# An antibody Fv against dihydrodipicolinate reductase

The target is dihydrodipicolinate reductase from Alphaproteobacteria: MLRSLAICGVLMLAALPARAEFATVQDRATFLDLVAGRTLSRPMVTLKVTPDGAISGQGALWQVTGAWTWREGYFCRDLNWGGDALGYDCQVVLARGDTIRFVAERGRGDQAEFKLR

The starting Fv: VH: DVQLQESGPSLVKPSQTLSLTCSVTGDSITNQGWSWIRKFPGNRLEYMGYVLNAELKGYNPSLKSRISITRDTSKNQYYLDLNSVTTEDTATYYCANFDGDYWGQGTLVTVSA VL: DIVLTQSPATLSVTPGNSVSLSCRASQSVSTYLHWYQQKSHESPRLLIKAASTLVSGIPSRFSGSGSGTDFTLSINSVETEDFGMYFCQQVLVKELTFGGGTKLEIK

Structure prediction before any mutation:
Amino acid sequence: MLRSLAICGVLMLAALPARAEFATVQDRATFLDLVAGRTLSRPMVTLKVTPDGAISGQGALWQVTGAWTWREGYFCRDLNWGGDALGYDCQVVLARGDTIRFVAERGRGDQAEFKLR
Amino acid sequence: DVQLQESGPSLVKPSQTLSLTCSVTGDSITNQGWSWIRKFPGNRLEYMGYVLNAELKGYNPSLKSRISITRDTSKNQYYLDLNSVTTEDTATYYCANFDGDYWGQGTLVTVSA
Amino acid sequence: DIVLTQSPATLSVTPGNSVSLSCRASQSVSTYLHWYQQKSHESPRLLIKAASTLVSGIPSRFSGSGSGTDFTLSINSVETEDFGMYFCQQVLVKELTFGGGTKLEIK
């Protein structure tokens, strides 16, 4: 006493827990909406990124200064830290709520995460 | 409650790369800066370098051409790579937090042909 | 680089006596100087940070003083567990450096 039904795959939605996933920041305007007027903060490191292309802040006891541009979907920056030039690098930017992530070497390198305050 | 443990080879041949791992438990490595220090025979300490994040790293100038310190936040580990070693790199290697409050127990690395 | 010169290189002392260990910097480090103890077969242990701040859990017989180029670690009434190496470290500039150390040994 079973009727064969040609199956329809209407899956009932399982209630998945909400997951915050990082989304890639793809343009300069979106990037500035996140960072302008805010402090990028993590333990021992604070930075400010301003619309005029400047970077300022502090790492441990030593001052950070630098410059940035937005190029081809990347945050490209040149930094000085306590008198040392850290070199030019272009980075993928991702965001999740009040967290911003930078991934060095066009997304192939190490990452750094900051809270936006 | 933070604990650090060095791991890696105890013997490395000249010209090879010395690679060490520091495993951190009791806190996320994203919450602090992290260092490598070594002690030579004769009780001399040398600060090798540190990492605060992917952007902010400092290296001893005498090692700058051959040292790299990296981290993997998903494994809660950070690493030392020292290229082109010689017998003068024989030392006990320590991982420590940047502030110097927490140290691993140290690992002796001998560089010998 | 900032060179830290520790003196004496070796200090022999009878337990119960007090000692002072010197660290001199080649240029001012303000108060950005730490002191460590390292006993045989142990990791370094931070004793004093920022020239004079005693780390929590370190016995009060240890104290630090000085600023600029001249720094002193004092141990009031040395105990047998105090023997070992003592290092100063400057943390003013990014090129962090240790002193050459003072060995404190039993007389």

All structures and binding changes here are computed, not measured.

## CDR-H2 and CDR-L3

We begin with H:L56->F and L:K94->Y (H: and L: mark the antibody's chains, numbered sequentially; unprefixed residues are the target's). In CDR-H2, H:L56 rests against V45, V64 and W81. In CDR-L3, L:K94 lies along W62, W81 and G82 and forms a salt bridge with D84. Due to these substitutions, the predicted interaction is undermined, so we keep the starting design as the parent sequence. No reliable pose emerges to tell us why.

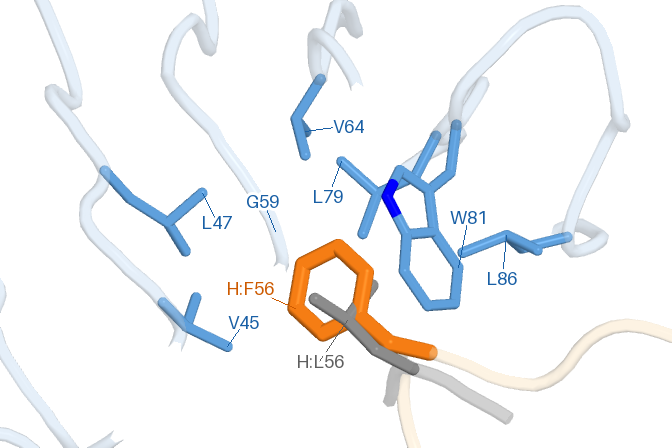
H:L56->F near V45, V64 and W81, with the old side chain gray, the new one orange and target residues blue. The close-ups each come from a single predicted structure, whose polar contacts are dashed; the text follows the consensus of the predictions, so the two can differ.

Next comes H:A54->F, where alanine touches D110 and Q111. This variant is predicted to bind more tightly than the parent sequence, and replaces it. The ring keeps those neighbors and reaches A104 and A112, probably covering surface that a methyl group leaves exposed.

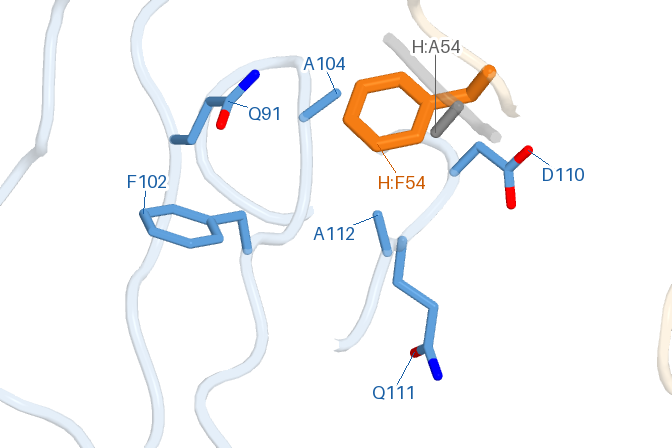
H:A54->F among A104, D110, Q111 and A112.

Round three combines H:N53->S, H:L56->F and L:L92->F. H:N53 grazes R42 and V45, H:L56 meets V45 and W81, and L:L92 makes a backbone hydrogen bond to W62. With these in place, the parent sequence is outperformed in the prediction, and all three stay. The serine only brushes R42, and L:F92 keeps the backbone bond. H:F56 adds V64 and L86, plausibly filling this hydrophobic patch better, though we cannot separate the contributions.

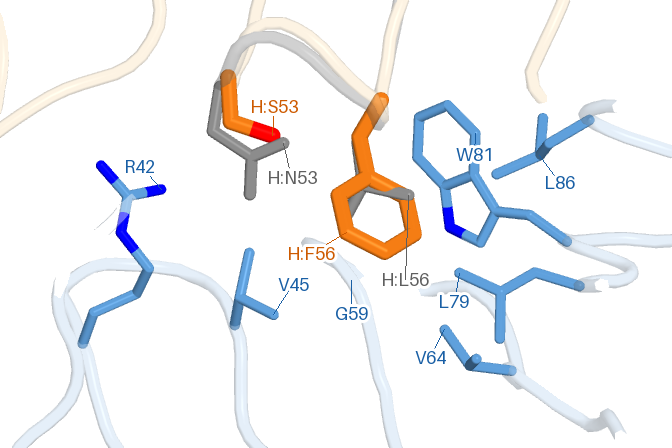
H:L56->F and H:N53->S with R42, V45, V64, W81 and L86.

Now we try H:F56->L, L:S30->G and L:K94->T. H:F56 occupies that patch, L:S30 has no lasting contact, and L:K94 pairs with D84. Due to this trio, the modelled interaction is undermined, and we discard it. Leucine gives up V64 and L86, glycine stays clear of the target, and threonine trades the salt bridge for a hydrogen bond. The loss of hydrophobic contact is a likely cost.

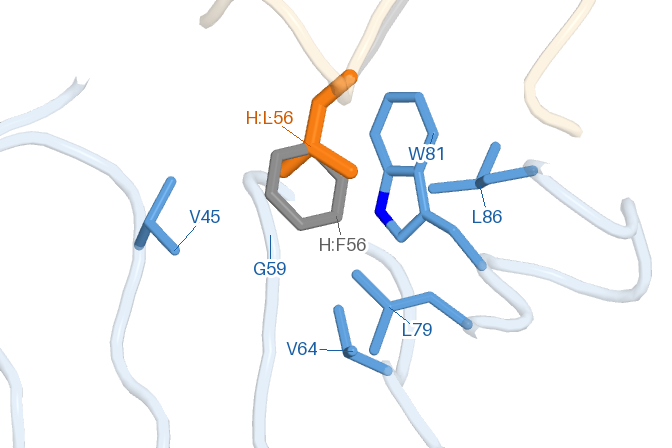
H:F56->L beside V45, V64, W81 and L86.

## Around R42, M44 and Q91

Take H:L52->Y with H:S53->Y. H:L52 nestles against M44, A60 and W81, its backbone hydrogen-bonded to R42, which H:S53 just skims. The variant is predicted to bind far less tightly than the parent sequence, which stands. H:Y53 reaches R42, V45 and A112, but H:Y52 retains only M44. Two large rings may keep the loop from seating properly.

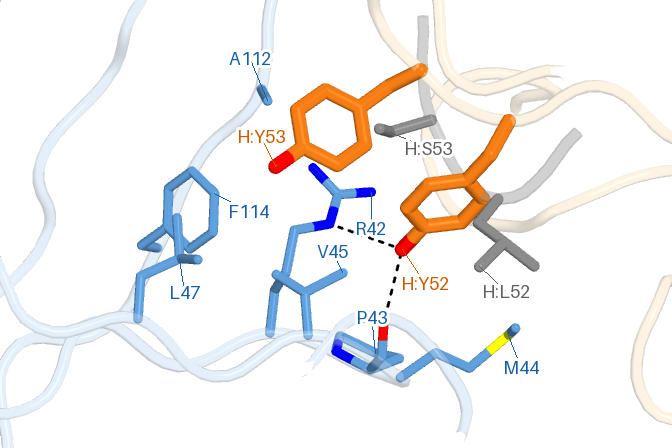
H:L52->Y and H:S53->Y near R42, M44, V45 and A112.

Round six brings H:Y50->W and H:F54->Y. H:Y50 leans on W81, while H:F54 spans A104 and D110 through A112. If these go ahead, the parent sequence is expected to be roughly matched, so we leave it unchanged. Tryptophan adds A60 and W62, and the new tyrosine hydrogen-bonds to Q91. However, position H:54 loses A112 and H:L52 loses A60 and W81, so gains and losses may cancel.

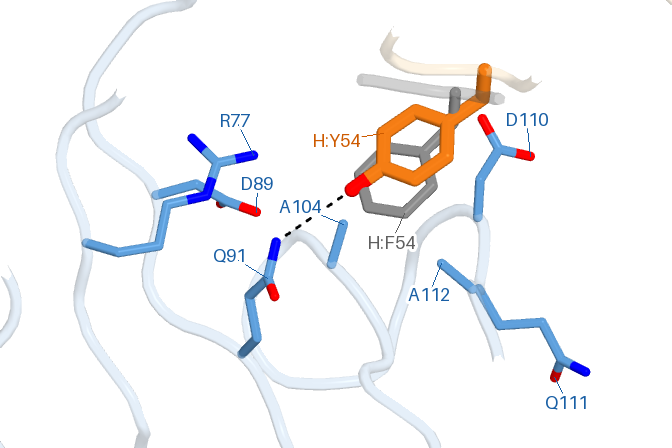
H:F54->Y with Q91, A104, D110 and Q111.

We turn to H:E55->W and H:F98->M. The glutamate forms a salt bridge with R77 and a hydrogen bond with Q91; H:F98, in CDR-H3, touches M44, A60 and W62. Due to this pair, the computed interaction is undermined, and neither is kept. Tryptophan trades the polar bonds for contact with L47, L79, Q91, F102 and F114, while methionine loses A60. Either could be responsible.

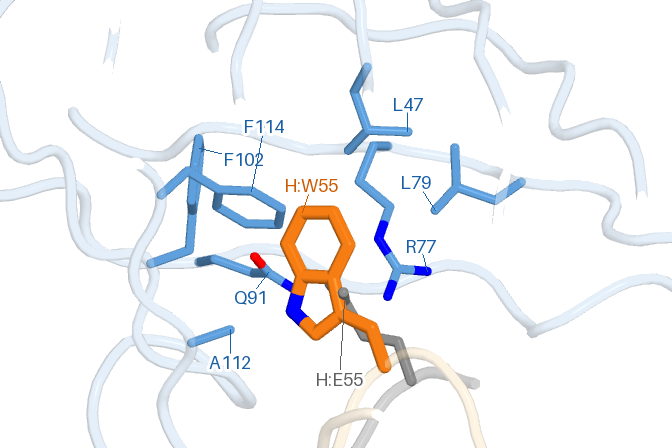
H:E55->W among L47, R77, L79, Q91, F102 and F114.

Then we try H:G33->M and H:L52->V. The CDR-H1 glycine hardly reaches M44, while H:L52 sits against M44, A60 and W81. Predicted binding is far weaker than with the parent sequence, so we drop both. Methionine takes up M44 and A60, valine only grazes them, and H:F98 loses both. Perhaps the methionine crowds its neighbors while valine falls short.

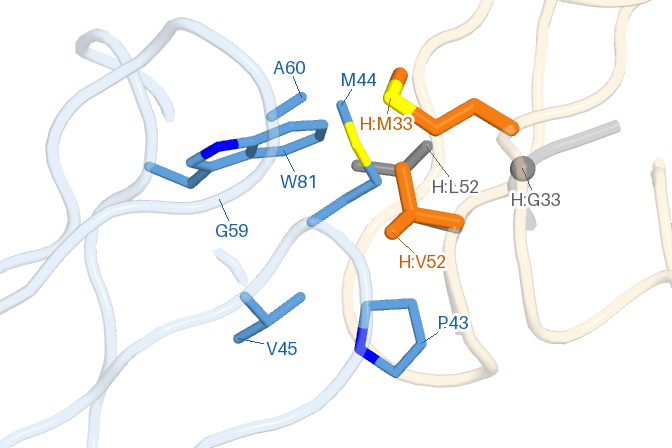
H:L52->V and H:G33->M beside M44, V45 and A60.

## The charged edges and both sides of W62

Round nine pairs H:T30->D with L:E95->Q. H:T30 bonds to R42 through its backbone, and L:E95 sits near the similarly charged D84. If we make these substitutions, the parent sequence is predicted to be outperformed, so both go forward. Aspartate keeps the backbone bond and adds a salt bridge to R42, while glutamine removes a likely repulsion. Both make electrostatic sense, though neither is tested alone.

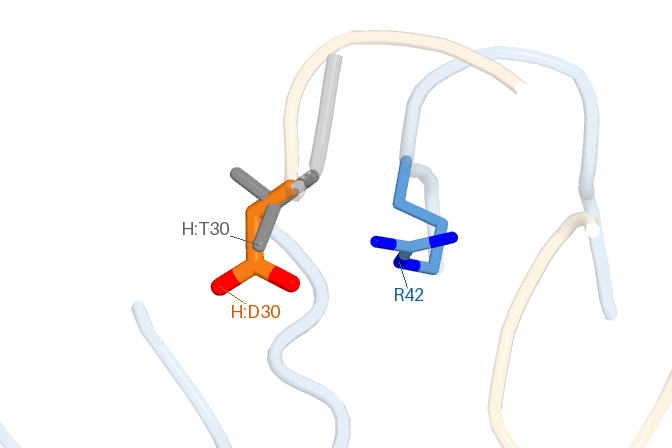
H:T30->D next to R42.

Consider H:L52->R, H:E55->P and L:Y32->W. The old residues provide, respectively, hydrophobic contact around M44, the bonds to R77 and Q91, and contact with L61. Due to these substitutions, the predicted interaction is severely undermined, and the parent sequence remains. Without a trustworthy pose, we can only suspect that arginine's charge suits the nonpolar site poorly.

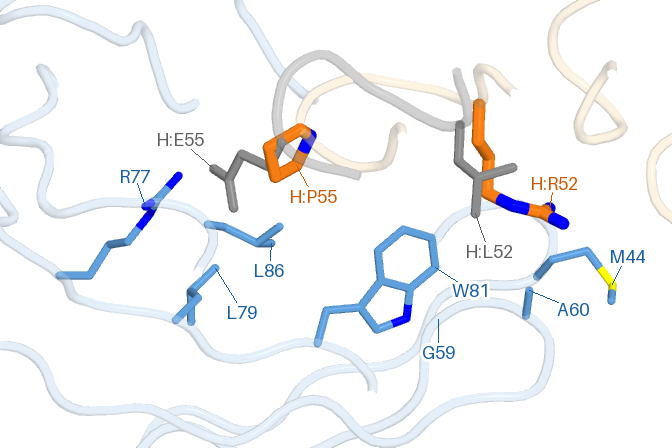
H:L52->R and H:E55->P near M44, A60, R77 and W81.

Next are H:S53->R and L:K94->Y. The serine lightly touches R42; the lysine lies against W62, hydrogen-bonds to W81's backbone and pairs with D84. This variant is expected to bind far less tightly than the parent sequence, and is set aside. Again, no dependable pose forms. Arginine might repel R42, and both variants carrying L:Y94 lack a convincing pose, so that ring is suspect too.

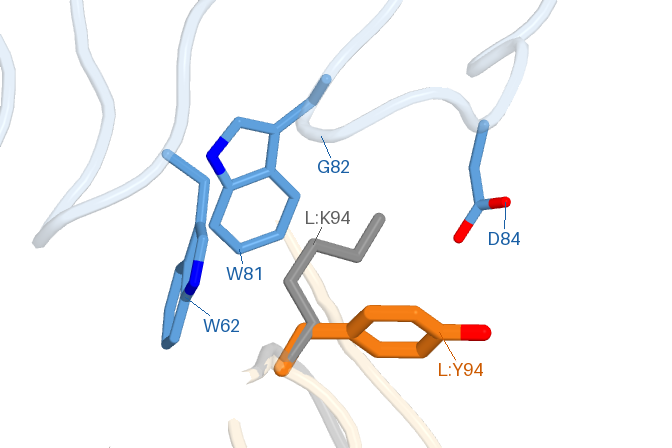
L:K94->Y, laid onto the earlier design's pose, with W62, W81, G82 and D84.

Round twelve tries H:L52->I and L:Y32->M, where leucine contacts M44, A60, W81 and R42, and tyrosine contacts L61. With these, the parent sequence is outperformed in the model, and we adopt both. Isoleucine keeps M44 and A60 but loses W81 and the R42 bond; methionine keeps L61. Elsewhere, H:Y50 gains W62, and H:F98 and L:V91 gain L61. The benefit may come from the surrounding residues settling in.

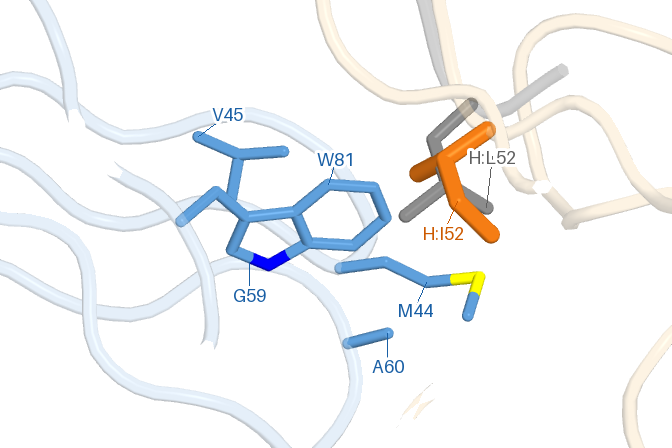
H:L52->I beside M44, A60 and W81.

Now we combine H:E55->P and L:K94->P. These residues hold the salt bridges to R77 and D84, respectively, and the lysine also runs along W62, W81 and G82. Due to the prolines, the predicted interaction is greatly reinforced, giving us a new parent sequence. Both bridges disappear. H:P55 meets L86, L:P94 rests on W62 and G82, and H:S53 and H:F54 now hydrogen-bond to R42. Proline restricts the backbone and may hold the loops in a favorable shape. H:P55 also appeared in round ten, so its companions there probably caused that loss.

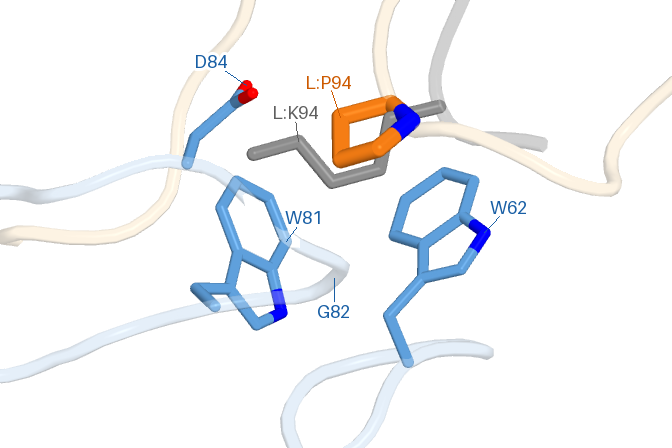
L:K94->P with W62, W81, G82 and D84.

We follow with H:S53->Y, H:F54->E and L:P94->S. H:S53 and H:F54 bond to R42, the phenylalanine also covers A104 and D110, and the proline touches W62 and G82. The variant's modelled binding is far weaker than that of the parent sequence, which we retain. L:S94 gains hydrogen bonds to G82 and D84, but those to R42 vanish. Glutamate also puts negative charge beside D110, a likely penalty.

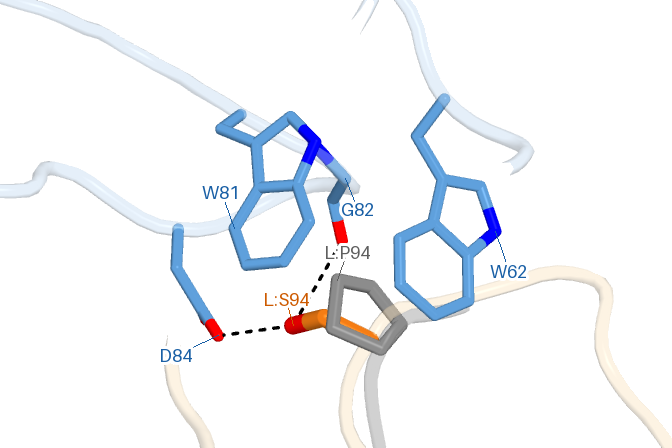
L:P94->S near W62, G82 and D84.

Round fifteen tries L:V93->F and L:P94->T. Valine skims W62, while proline sits against W62 and G82. If these go ahead, the parent sequence is predicted to be about matched, and so it stays. Phenylalanine scarcely engages W62. Threonine adds W81 and a hydrogen bond to D84, as L:Q95 loses its own. Proline therefore seems replaceable here.

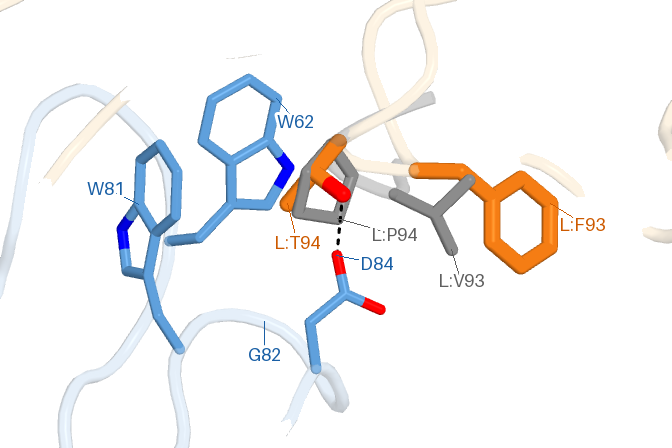
L:P94->T and L:V93->F with W62, W81, G82 and D84.

## The whole interface

The best design comes from round thirteen and is predicted to bind far more tightly than the start: VH: DVQLQESGPSLVKPSQTLSLTCSVTGDSIDNQGWSWIRKFPGNRLEYMGYVISFPFKGYNPSLKSRISITRDTSKNQYYLDLNSVTTEDTATYYCANFDGDYWGQGTLVTVSA VL: DIVLTQSPATLSVTPGNSVSLSCRASQSVSTMLHWYQQKSHESPRLLIKAASTLVSGIPSRFSGSGSGTDFTLSINSVETEDFGMYFCQQVFVPQLTFGGGTKLEIK

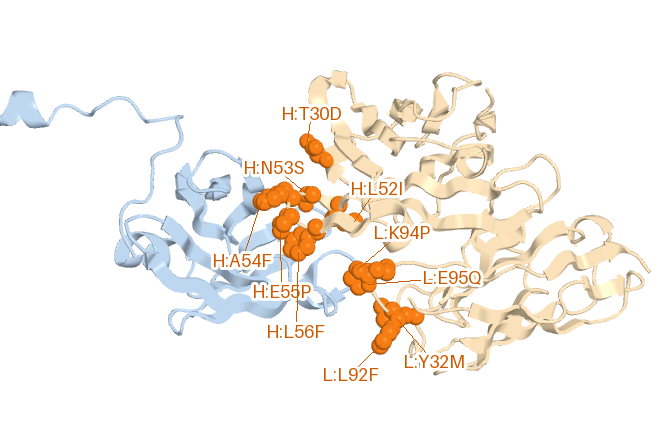
The final complex, with the target pale blue, the binder pale orange and side chains that differ from the start as orange spheres.

So what does this target want? The predictions favor a largely hydrophobic core: phenylalanine at H:56 against V45, V64, W81 and L86, isoleucine at H:52 against M44 and A60, and aromatics at H:50 and H:98 around W62. They also favor a ring at H:54 over A104 and D110, a small serine at H:53 bonding to R42, and proline at H:55.

On the light chain, they favor backbone bonds from L:91 and L:92 to W62, compact proline or threonine at L:94, and neutral glutamine at L:95 beside D84. The original salt bridges appear dispensable.

They disfavor variants with tyrosine, arginine or valine at H:52, bulky residues at H:53, tyrosine at L:94, or acids facing D110 and D84. Since those changes were tested alongside others, each warning remains an inference.